Researcher: The target is Prp, a ribosomal processing cysteine protease from Paenibacillaceae, and the binder is a helical minibinder of 78 residues.

Target sequence: MESSHEIEIQRSIIDYESEEYNPFVITFYYNNKDILYGFVARGETGFTQYGLDIVAAGVSSLVINTIHSIQHLTNDQVESEVKRNFTKCILPKLQDNNGSRESIVLLKSLKIGIHSIQNTYGQKYITIEEIKEERKTLVQRLFVR

Starting binder: DQREKIRKLIKRVSEILSRLVRENDPDPEKIARAQVTAAHGLIAKLQYLRLNGIPLTDENIEDFARSYERILKPILSN

Predicted structure:
Amino acid sequence: MESSHEIEIQRSIIDYESEEYNPFVITFYYNNKDILYGFVARGETGFTQYGLDIVAAGVSSLVINTIHSIQHLTNDQVESEVKRNFTKCILPKLQDNNGSRESIVLLKSLKIGIHSIQNTYGQKYITIEEIKEERKTLVQRLFVR
Amino acid sequence: DQREKIRKLIKRVSEILSRLVRENDPDPEKIARAQVTAAHGLIAKLQYLRLNGIPLTDENIEDFARSYERILKPILSN
């Protein structure tokens, strides 16, 4: 007879890293001048070994390290929300083209790091998205507004 | 609680990386390389512990953190 408390503890750990939220999706946001100003990360990768999504732990370390570094190394305000399987990080000063160089560096480093982990473990576990504001073309500027 | 210990390990790694970045002002490729090295190291450590039935403890978290700093410092210093 198996212990129901041990099964419940294991299920609680698995729920934090549940395959229901697969794959890990991170969306990077750019303004109309191509400045990376934030991201939203959600889900877990589904790369489960011995009841633990170890790749999700790795990508979570990158995400948390990036937010923590911005908060400790820069004076830029961070609009953040950190929940189970959901992390939002937006820097309004970067969005308005008034952010620090250090914040730009840290966000670009996160993007590079996520791509590296995706390349190592596979695209089926990590999805990377970009949302960019449209820029008006030169023709649009000359003939319509 | 192993989830709590994992969070503690992530926090310790974050503190080390933030300090090294502040001290060395590295370009983004060096920061990304350091962060990737850290993430792969964390994954490998957790895989090893889980495969061998070894729990995270305060002692082995601190041992990992010290090794982690030694590995990251050269990456971020150049």
């Amino acid at each position: 007879m198996e212990s129901s408390h041990e099964i419940e503890i294991q299920r609680s750990i698995i729920d934090y890293e549940s395959e229901e939220y697969n794959p890990f999706v991170i969306t990077f946001y750019y303004n109309n001048k191509d400045i990376l100003y934030g991201f939203v990360a959600r889900g877990e990768t589904g790369f489960t070994q011995y009841g633990l999504d170890i790749v999700a732990a790795g990508v979570s370390s990158l995400v948390i390290n990036t937010i923590h570094s911005i908060q400790h190394l820069t004076n830029d305000q961070v609009e953040s929300e950190v929940k189970r399987n959901f992390t939002k990080c937006i820097l309004p000063k970067l969005q308005d083209n008034n952010g620090s160089r250090e914040s730009i560096v840290l966000l670009k480093s996160l993007k590079i790091g996520i791509h590296s982990i995706q390349n190592t473990y596979g695209q089926k576990y990590i999805t990377i998205e970009e949302i960019k504001e449209e820029r008006k073309t030169l023709v649009q500027r000359l003939f319509v507004r | 609680d192993q989830r709590e210990k994992i969070r503690k390990l992530i926090k310790r790694v974050s503190e080390i990386l933030s300090r090294l970045v502040r001290e060395n002002d590295p370009d983004p490729e060096k920061i990304a390389r350091a962060q990737v090295t850290a993430a792969h190291g964390l994954i490998a450590k957790l895989q090893y512990l889980r495969l061998n039935g070894i729990p995270l403890t305060d002692e082995n978290i601190e041992d990992f953190a010290r090794s982690y700093e030694r590995i990251l410092k050269p990456i971020l210093s150049n």

What is the site like?

Modeller: It is mostly helical. Hydrophobic target residues such as Ile54, Leu62, Leu106 and Ile117 lie alongside polar Asn65 and Thr66, and a loop carries Tyr50 and Leu52. All structures and binding effects here are computed, and only experiments could confirm them.

Researcher: Each trial edits the parent sequence, meaning the best design so far. What do Q35L and I43V, both in helix 2, do to the starting binder?

Modeller: The design ranks far lower. Binder Gln35 only grazes the target around Asn65, while Ile43 sits against the target's Ile54, Val55, Gly58 and Tyr121. Valine may underfill that patch, but the variant cannot be placed reliably, so neither edit can be singled out.

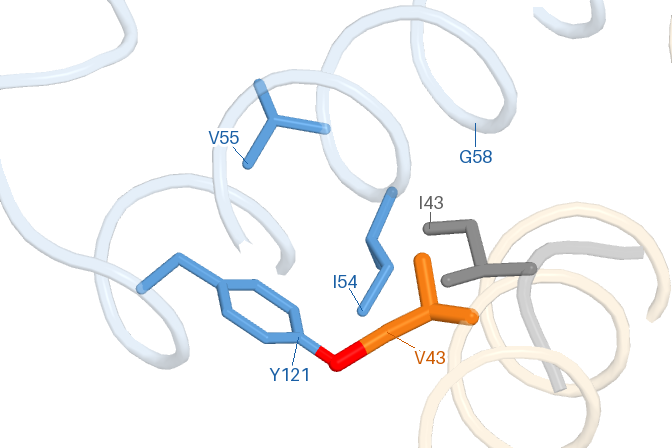
I43V beside target Ile54, Val55, Gly58 and Tyr121, with the old side chain gray, the new one orange and the target's residues blue. Each close-up shows one of several predicted models, with close polar atoms joined by dashes; the text follows the consensus of the predictions, so the two can differ.

Researcher: What about L17Y in helix 1 with I31V in helix 2?

Modeller: Predicted affinity increases greatly, and both edits enter the parent sequence. Binder Tyr17 keeps leucine's contact with target Asn65 and adds a hydrogen bond to target Ser69. Val31, like isoleucine, rests on target Leu106. Binder Gln35 and Gln47 also gain hydrogen bonds, to target Asn65 and Tyr50 respectively, so the pair may seat the helices better.

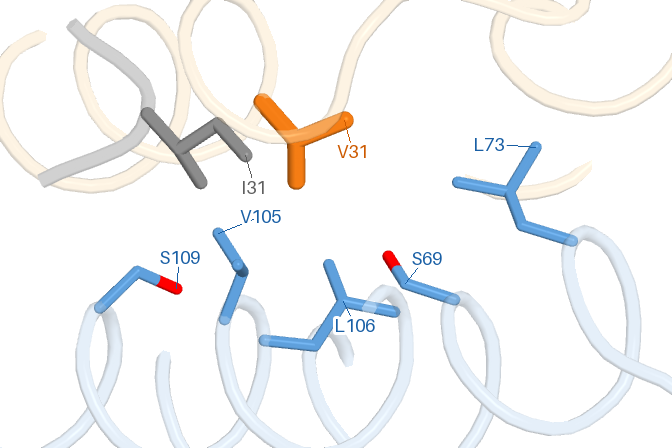
I31V among target Ser69, Leu73, Val105, Leu106 and Ser109.

Researcher: And H40K with I43L, along helix 2?

Modeller: That ranks lower than the parent sequence. Lysine keeps histidine's hydrogen bond to target Ser116 but loses its packing against Ile117 and Thr120, and leucine gives up target Val55. Side-chain shape probably matters at one or both positions.

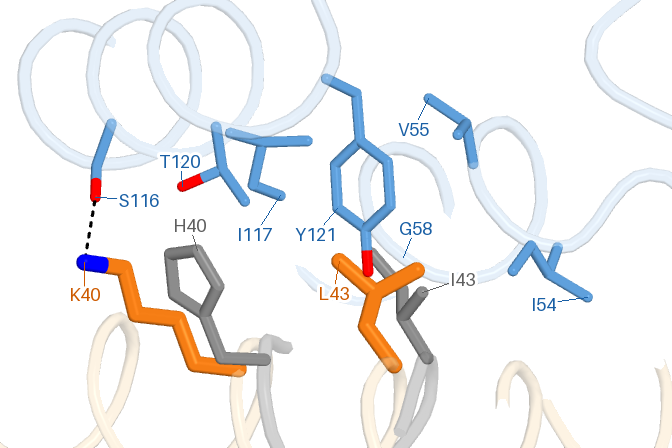
I43L and H40K with target Ile54, Val55, Ser116, Ile117 and Thr120.

Researcher: How do P28A and Q35N fare, earlier in that helix?

Modeller: The design is more likely to bind, by the model, and both are carried forward. Binder Ala28 keeps proline's contacts with target Glu102 and Val105 and adds Leu106. Asn35 makes the same hydrogen bonds as glutamine, to the target's Asn65, Thr66 and Leu62 backbone. The shorter amide may be easier to hold in place, though its share of the gain is unknown.

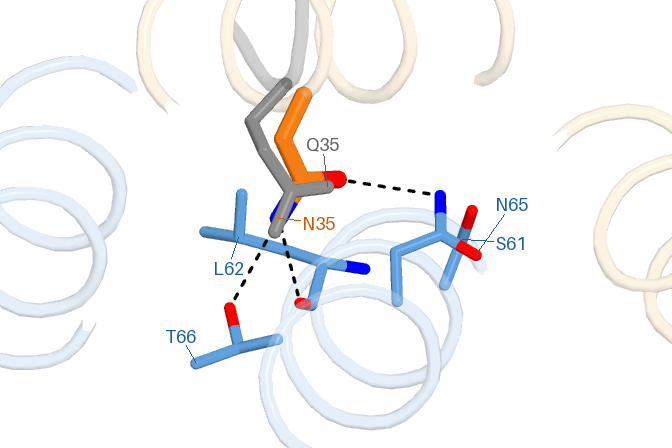
Q35N beside target Ser61, Leu62, Asn65 and Thr66.

Researcher: What follows from S18P in helix 1 and Q47E in helix 2?

Modeller: A large decrease in predicted affinity. Proline touches target His68 without serine's hydrogen bond to it, and glutamate largely loses glutamine's packing on target Ile54. Proline may distort the helix, and a charge may be unwelcome beside that hydrophobic surface.

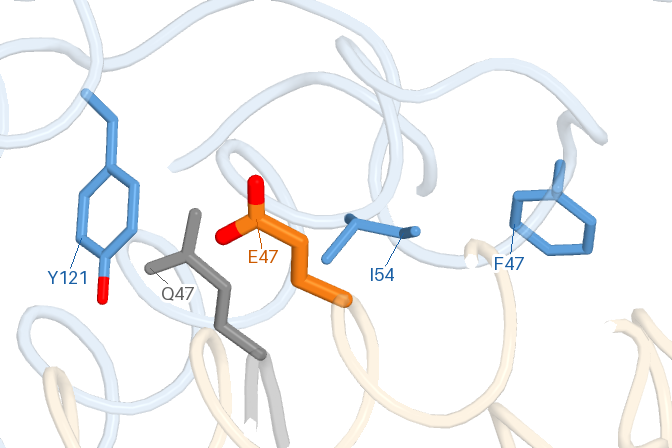
Q47E near target Phe47, Ile54 and Tyr121.

Researcher: Suppose helix 2 takes V31I and N35M.

Modeller: It ranks much lower. Either side chain at binder position 31 meets target Leu73 and Leu106. Methionine at 35 still lies against target Leu62, Asn65 and Thr66, but asparagine's hydrogen bonds to them vanish. That loss is the likelier cause, since it could leave polar groups covered without partners.

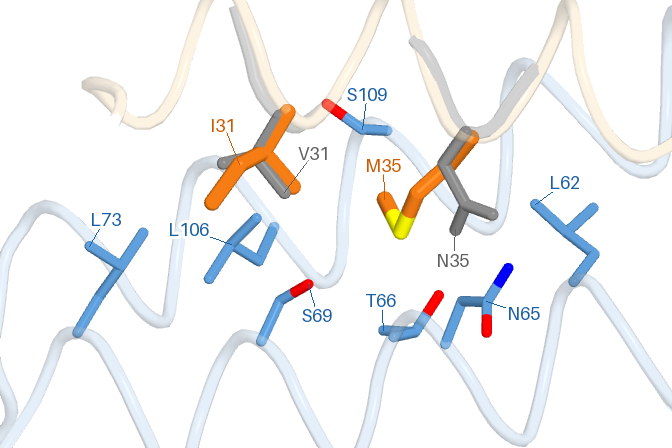
N35M and V31I with target Leu62, Asn65, Thr66, Leu73 and Leu106.

Researcher: What happens with I43Y and R50L, farther along?

Modeller: Predicted affinity decreases sharply. Binder Tyr43 touches target Ile54 and Tyr121 but loses isoleucine's contacts with Val55, Gly58 and Ile117, suggesting that the ring is too bulky to settle there. Binder Leu50 keeps target Tyr50 while dropping arginine's contacts with Phe47 and Gln49. This trial alone cannot separate the two effects.

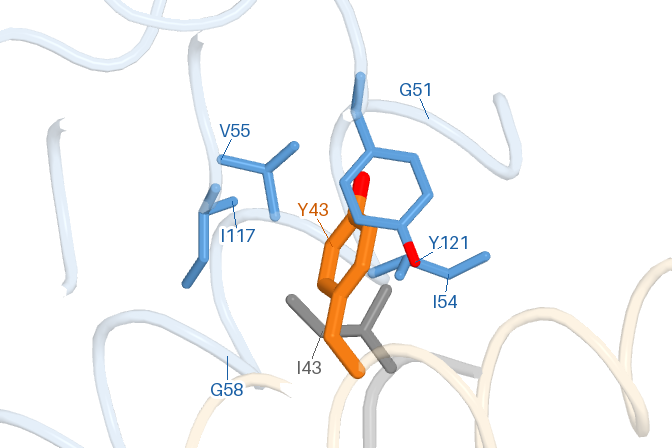
I43Y among target Ile54, Val55, Gly58, Ile117 and Tyr121.

Researcher: And Y17L with N35A?

Modeller: By the model, that design is far less likely to bind. Leucine in helix 1 still contacts target Asn65, as tyrosine does. Alanine in helix 2 scarcely reaches target Leu62 and Asn65 and makes none of asparagine's hydrogen bonds, which again points to the value of the amide.

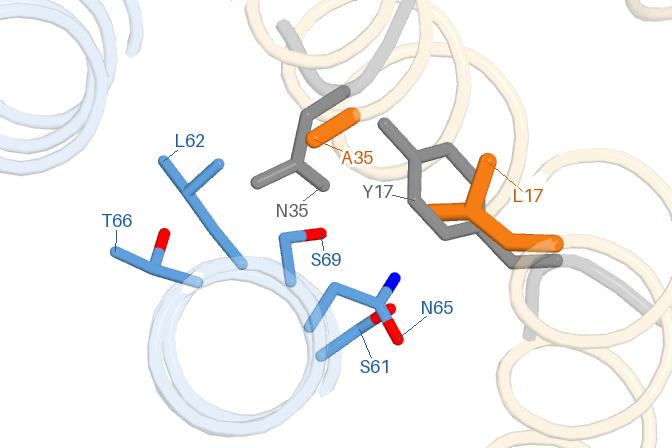
N35A and Y17L beside target Leu62, Asn65, Thr66 and Ser69.

Researcher: What about R3L and E29M, near the starts of helices 1 and 2?

Modeller: The pair ranks far lower. Binder Arg3 only brushes the target, but Glu29 forms a salt bridge with target Arg101 and leans on Val105. Neither replacement holds a lasting contact, and the binder shifts position. Losing the charge pair may contribute.

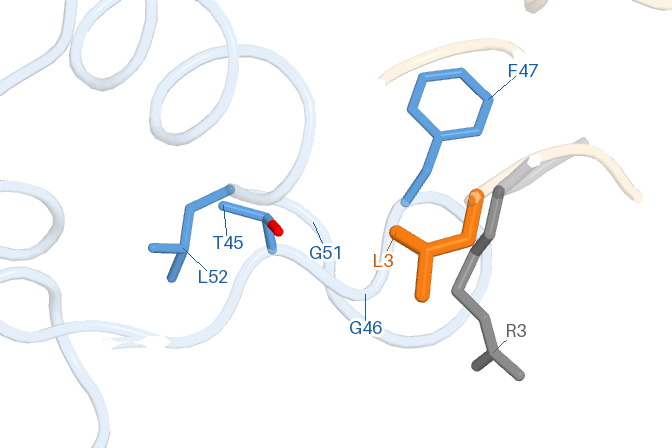
R3L near target Phe47, Gly51 and Leu52.

Researcher: How about V36N and A39S, in the middle of helix 2?

Modeller: Predicted affinity decreases greatly. In the parent sequence, Val36 lies against target Gly113 and Ala39 against target Leu62. The variant has no dependable placement, so its contacts are unknown. Polar groups may be costly to bury in such close quarters.

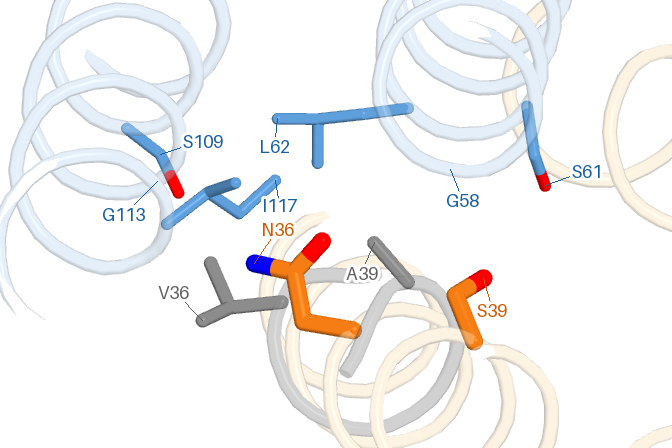
V36N and A39S, overlaid on the parent's pose, with target Leu62, Gly113 and Ile117.

Researcher: What do R50G and L51Y do at the far end of that helix?

Modeller: The ranking is about the same, and the parent sequence stays. Glycine gives up arginine's packing on the target's Phe47, Gln49 and Tyr50 and its hydrogen bond to Gln49. Binder position 51 only skims the target with either residue. Those arginine contacts seem dispensable, unless tyrosine somehow compensates.

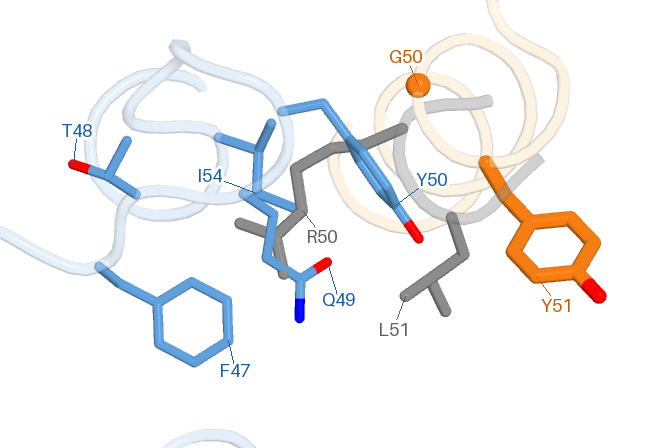
R50G and L51Y beside target Phe47, Gln49 and Tyr50.

Researcher: And the neighbouring edits A39V and H40Q?

Modeller: They rank lower. Valine keeps alanine's contact with target Leu62 and adds Gly58, but glutamine loses histidine's hydrogen bond to target Ser116 and its packing on Ile117 and Thr120. The missing ring may be responsible, or valine may crowd the interface.

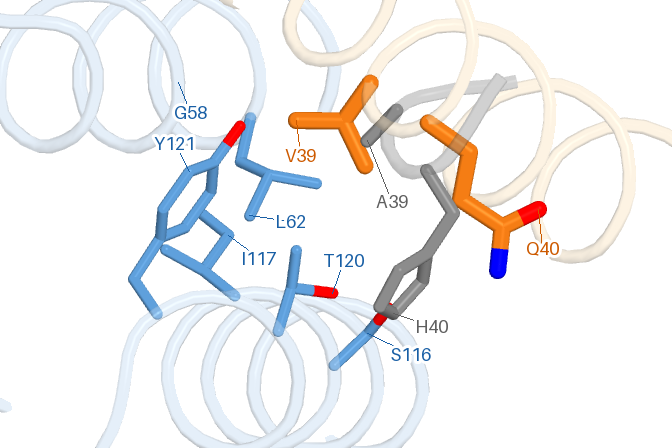
H40Q and A39V with target Gly58, Leu62, Ser116, Ile117 and Thr120.

Researcher: What if I10V, in helix 1, accompanies R50L?

Modeller: Predicted affinity increases, and this becomes the parent sequence. Binder Val10 keeps target Ala57 and adds Ser61. Leu50 stays on target Tyr50 and trades Phe47 and Gln49 for Leu52 and Ile54, which suit an aliphatic side chain. Either edit could supply the gain, but the result suggests that I43Y was the main liability when paired with R50L.

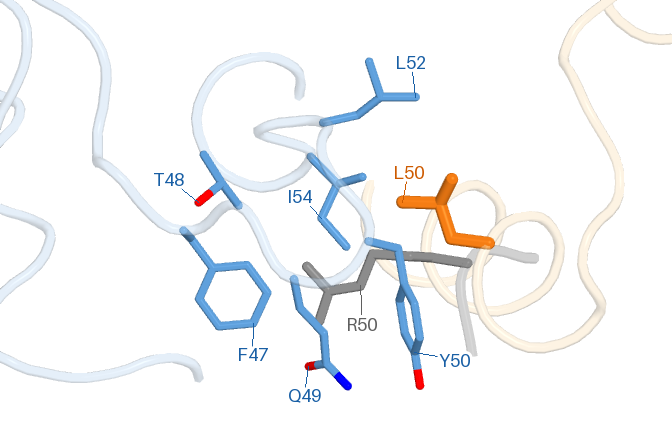
R50L among target Phe47, Gln49, Tyr50, Leu52 and Ile54.

Researcher: How do E29F and V31Q compare?

Modeller: That design is much less likely to bind, by the model. These helix 2 edits remove the charge that pairs with target Arg101 and put a polar amide where valine meets target Leu73 and Leu106. Both could hurt, but no trustworthy arrangement emerges to show new contacts.

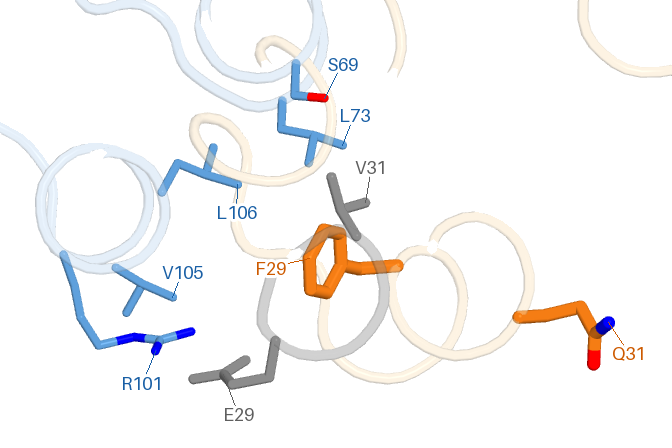
V31Q and E29F, overlaid on the parent's pose, with target Leu73, Arg101, Val105 and Leu106.

Researcher: What about I43E with L46M?

Modeller: It ranks far lower. Binder Glu43 retains only target Tyr121, losing isoleucine's contacts with Ile54, Val55, Gly58 and Ile117. A turn along helix 2, Met46 keeps target Ile54 and adds Leu52. A carboxylate facing a hydrophobic patch is the more plausible problem.

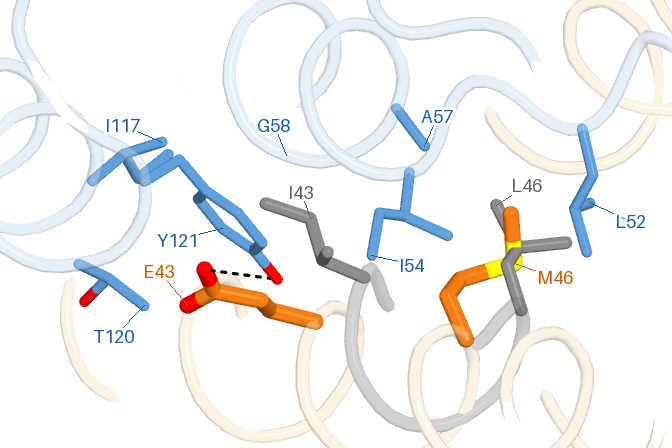
I43E and L46M beside target Leu52, Ile54, Gly58, Ile117 and Tyr121.

Researcher: And L46M with H40P?

Modeller: Predicted affinity decreases steeply. In the parent sequence, His40 engages target Ser116, Ile117 and Thr120, and Leu46 touches target Ile54. The variant cannot be positioned with confidence. Proline lacks histidine's polar ring and may kink helix 2, although L46M has no trial of its own to clear it.

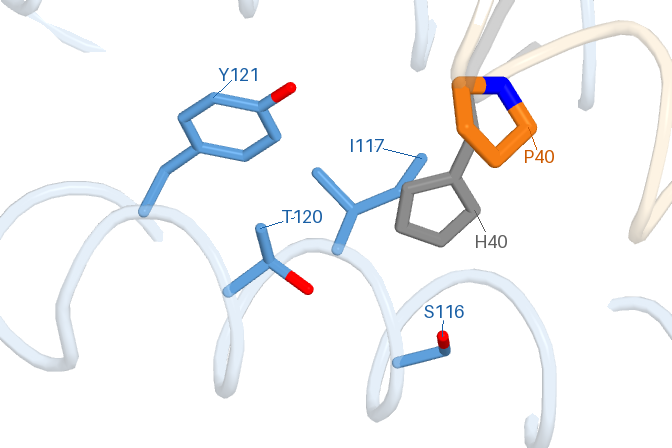
H40P, overlaid on the parent's pose, near target Ser116, Ile117, Thr120 and Tyr121.

Researcher: What do Q2M and I6F do at the start of helix 1?

Modeller: The design ranks much lower. Both original residues rest on target Leu52. Methionine nearly loses it, while phenylalanine keeps it and spreads onto target Asp53, Ile54 and Ala57. Elsewhere, binder Val10 loses target Ser61 and binder Tyr68 loses its hydrogen bond to target Asn65, so the larger ring may disturb the overall fit.

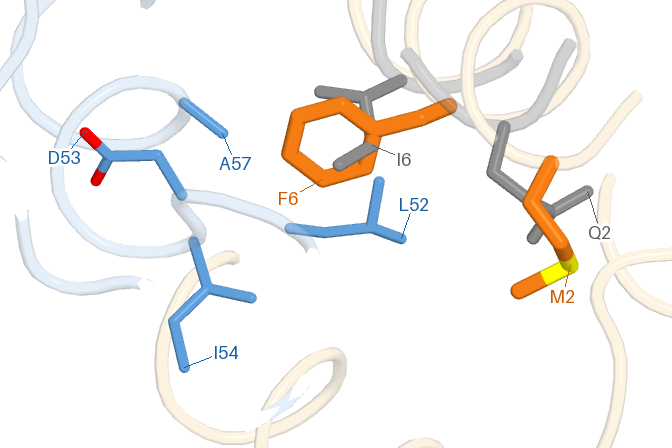
I6F and Q2M with target Leu52, Asp53, Ile54 and Ala57.

Researcher: And R22K in helix 1 with L46S in helix 2?

Modeller: Predicted affinity decreases. Lysine still contacts target His72 and serine still contacts target Ile54, so the contacts do not explain the result. Serine may simply cover less hydrophobic surface than leucine.

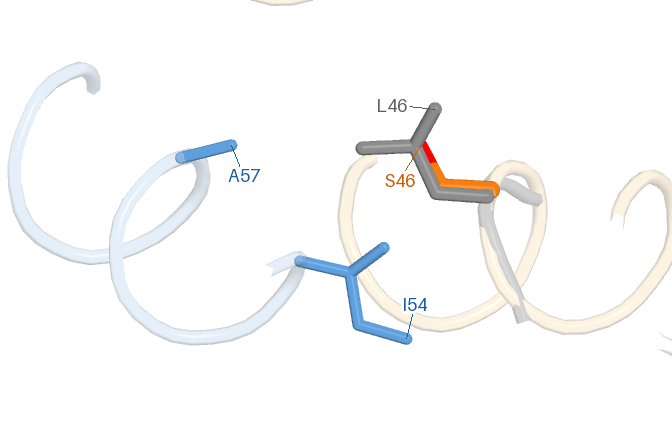
L46S beside target Ile54 and Ala57.

Researcher: Which design ranks highest overall?

Modeller: The one carrying I10V, L17Y, P28A, I31V, Q35N and R50L, which ranks far higher than the start.

Its sequence: DQREKIRKLVKRVSEIYSRLVRENDPDAEKVARANVTAAHGLIAKLQYLLLNGIPLTDENIEDFARSYERILKPILSN

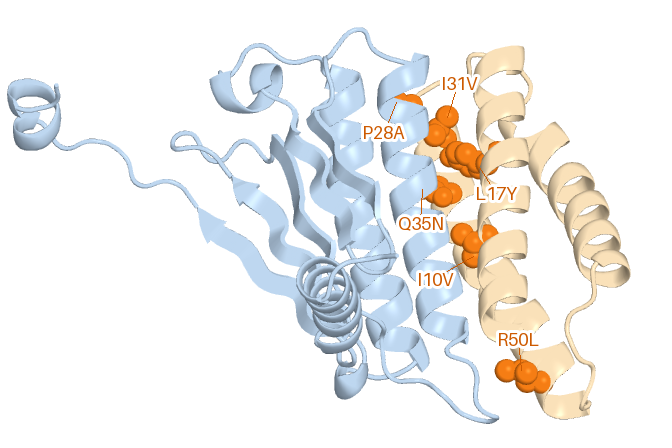
The whole final complex, with the target pale blue, the binder pale orange and side chains that differ from the start as orange spheres.

Researcher: What does this target want from a binder?

Modeller: The predictions favor an interface carried largely by helix 2, though paired edits make each preference an inference. They favor isoleucine at binder position 43, fitted among target Ile54, Val55, Gly58, Ile117 and Tyr121. Position 35 suits an amide, asparagine in the best design, bonding to the target's Asn65, Thr66 and Leu62 backbone. Histidine at 40 combines a hydrogen bond with packing, and glutamate at 29 pairs with target Arg101.

Around these, the favored binder has compact nonpolar residues at 10, 28, 31, 36 and 39, leucines at 46 and 50, and tyrosine at 17 against target Asn65. Positions 50 and 51 appear comparatively tolerant.

The predictions argue against prolines within the contacting helices, polar or charged groups at hydrophobic contacts, aromatic rings at binder positions 6 and 43, and nonpolar replacements at 29 and 35.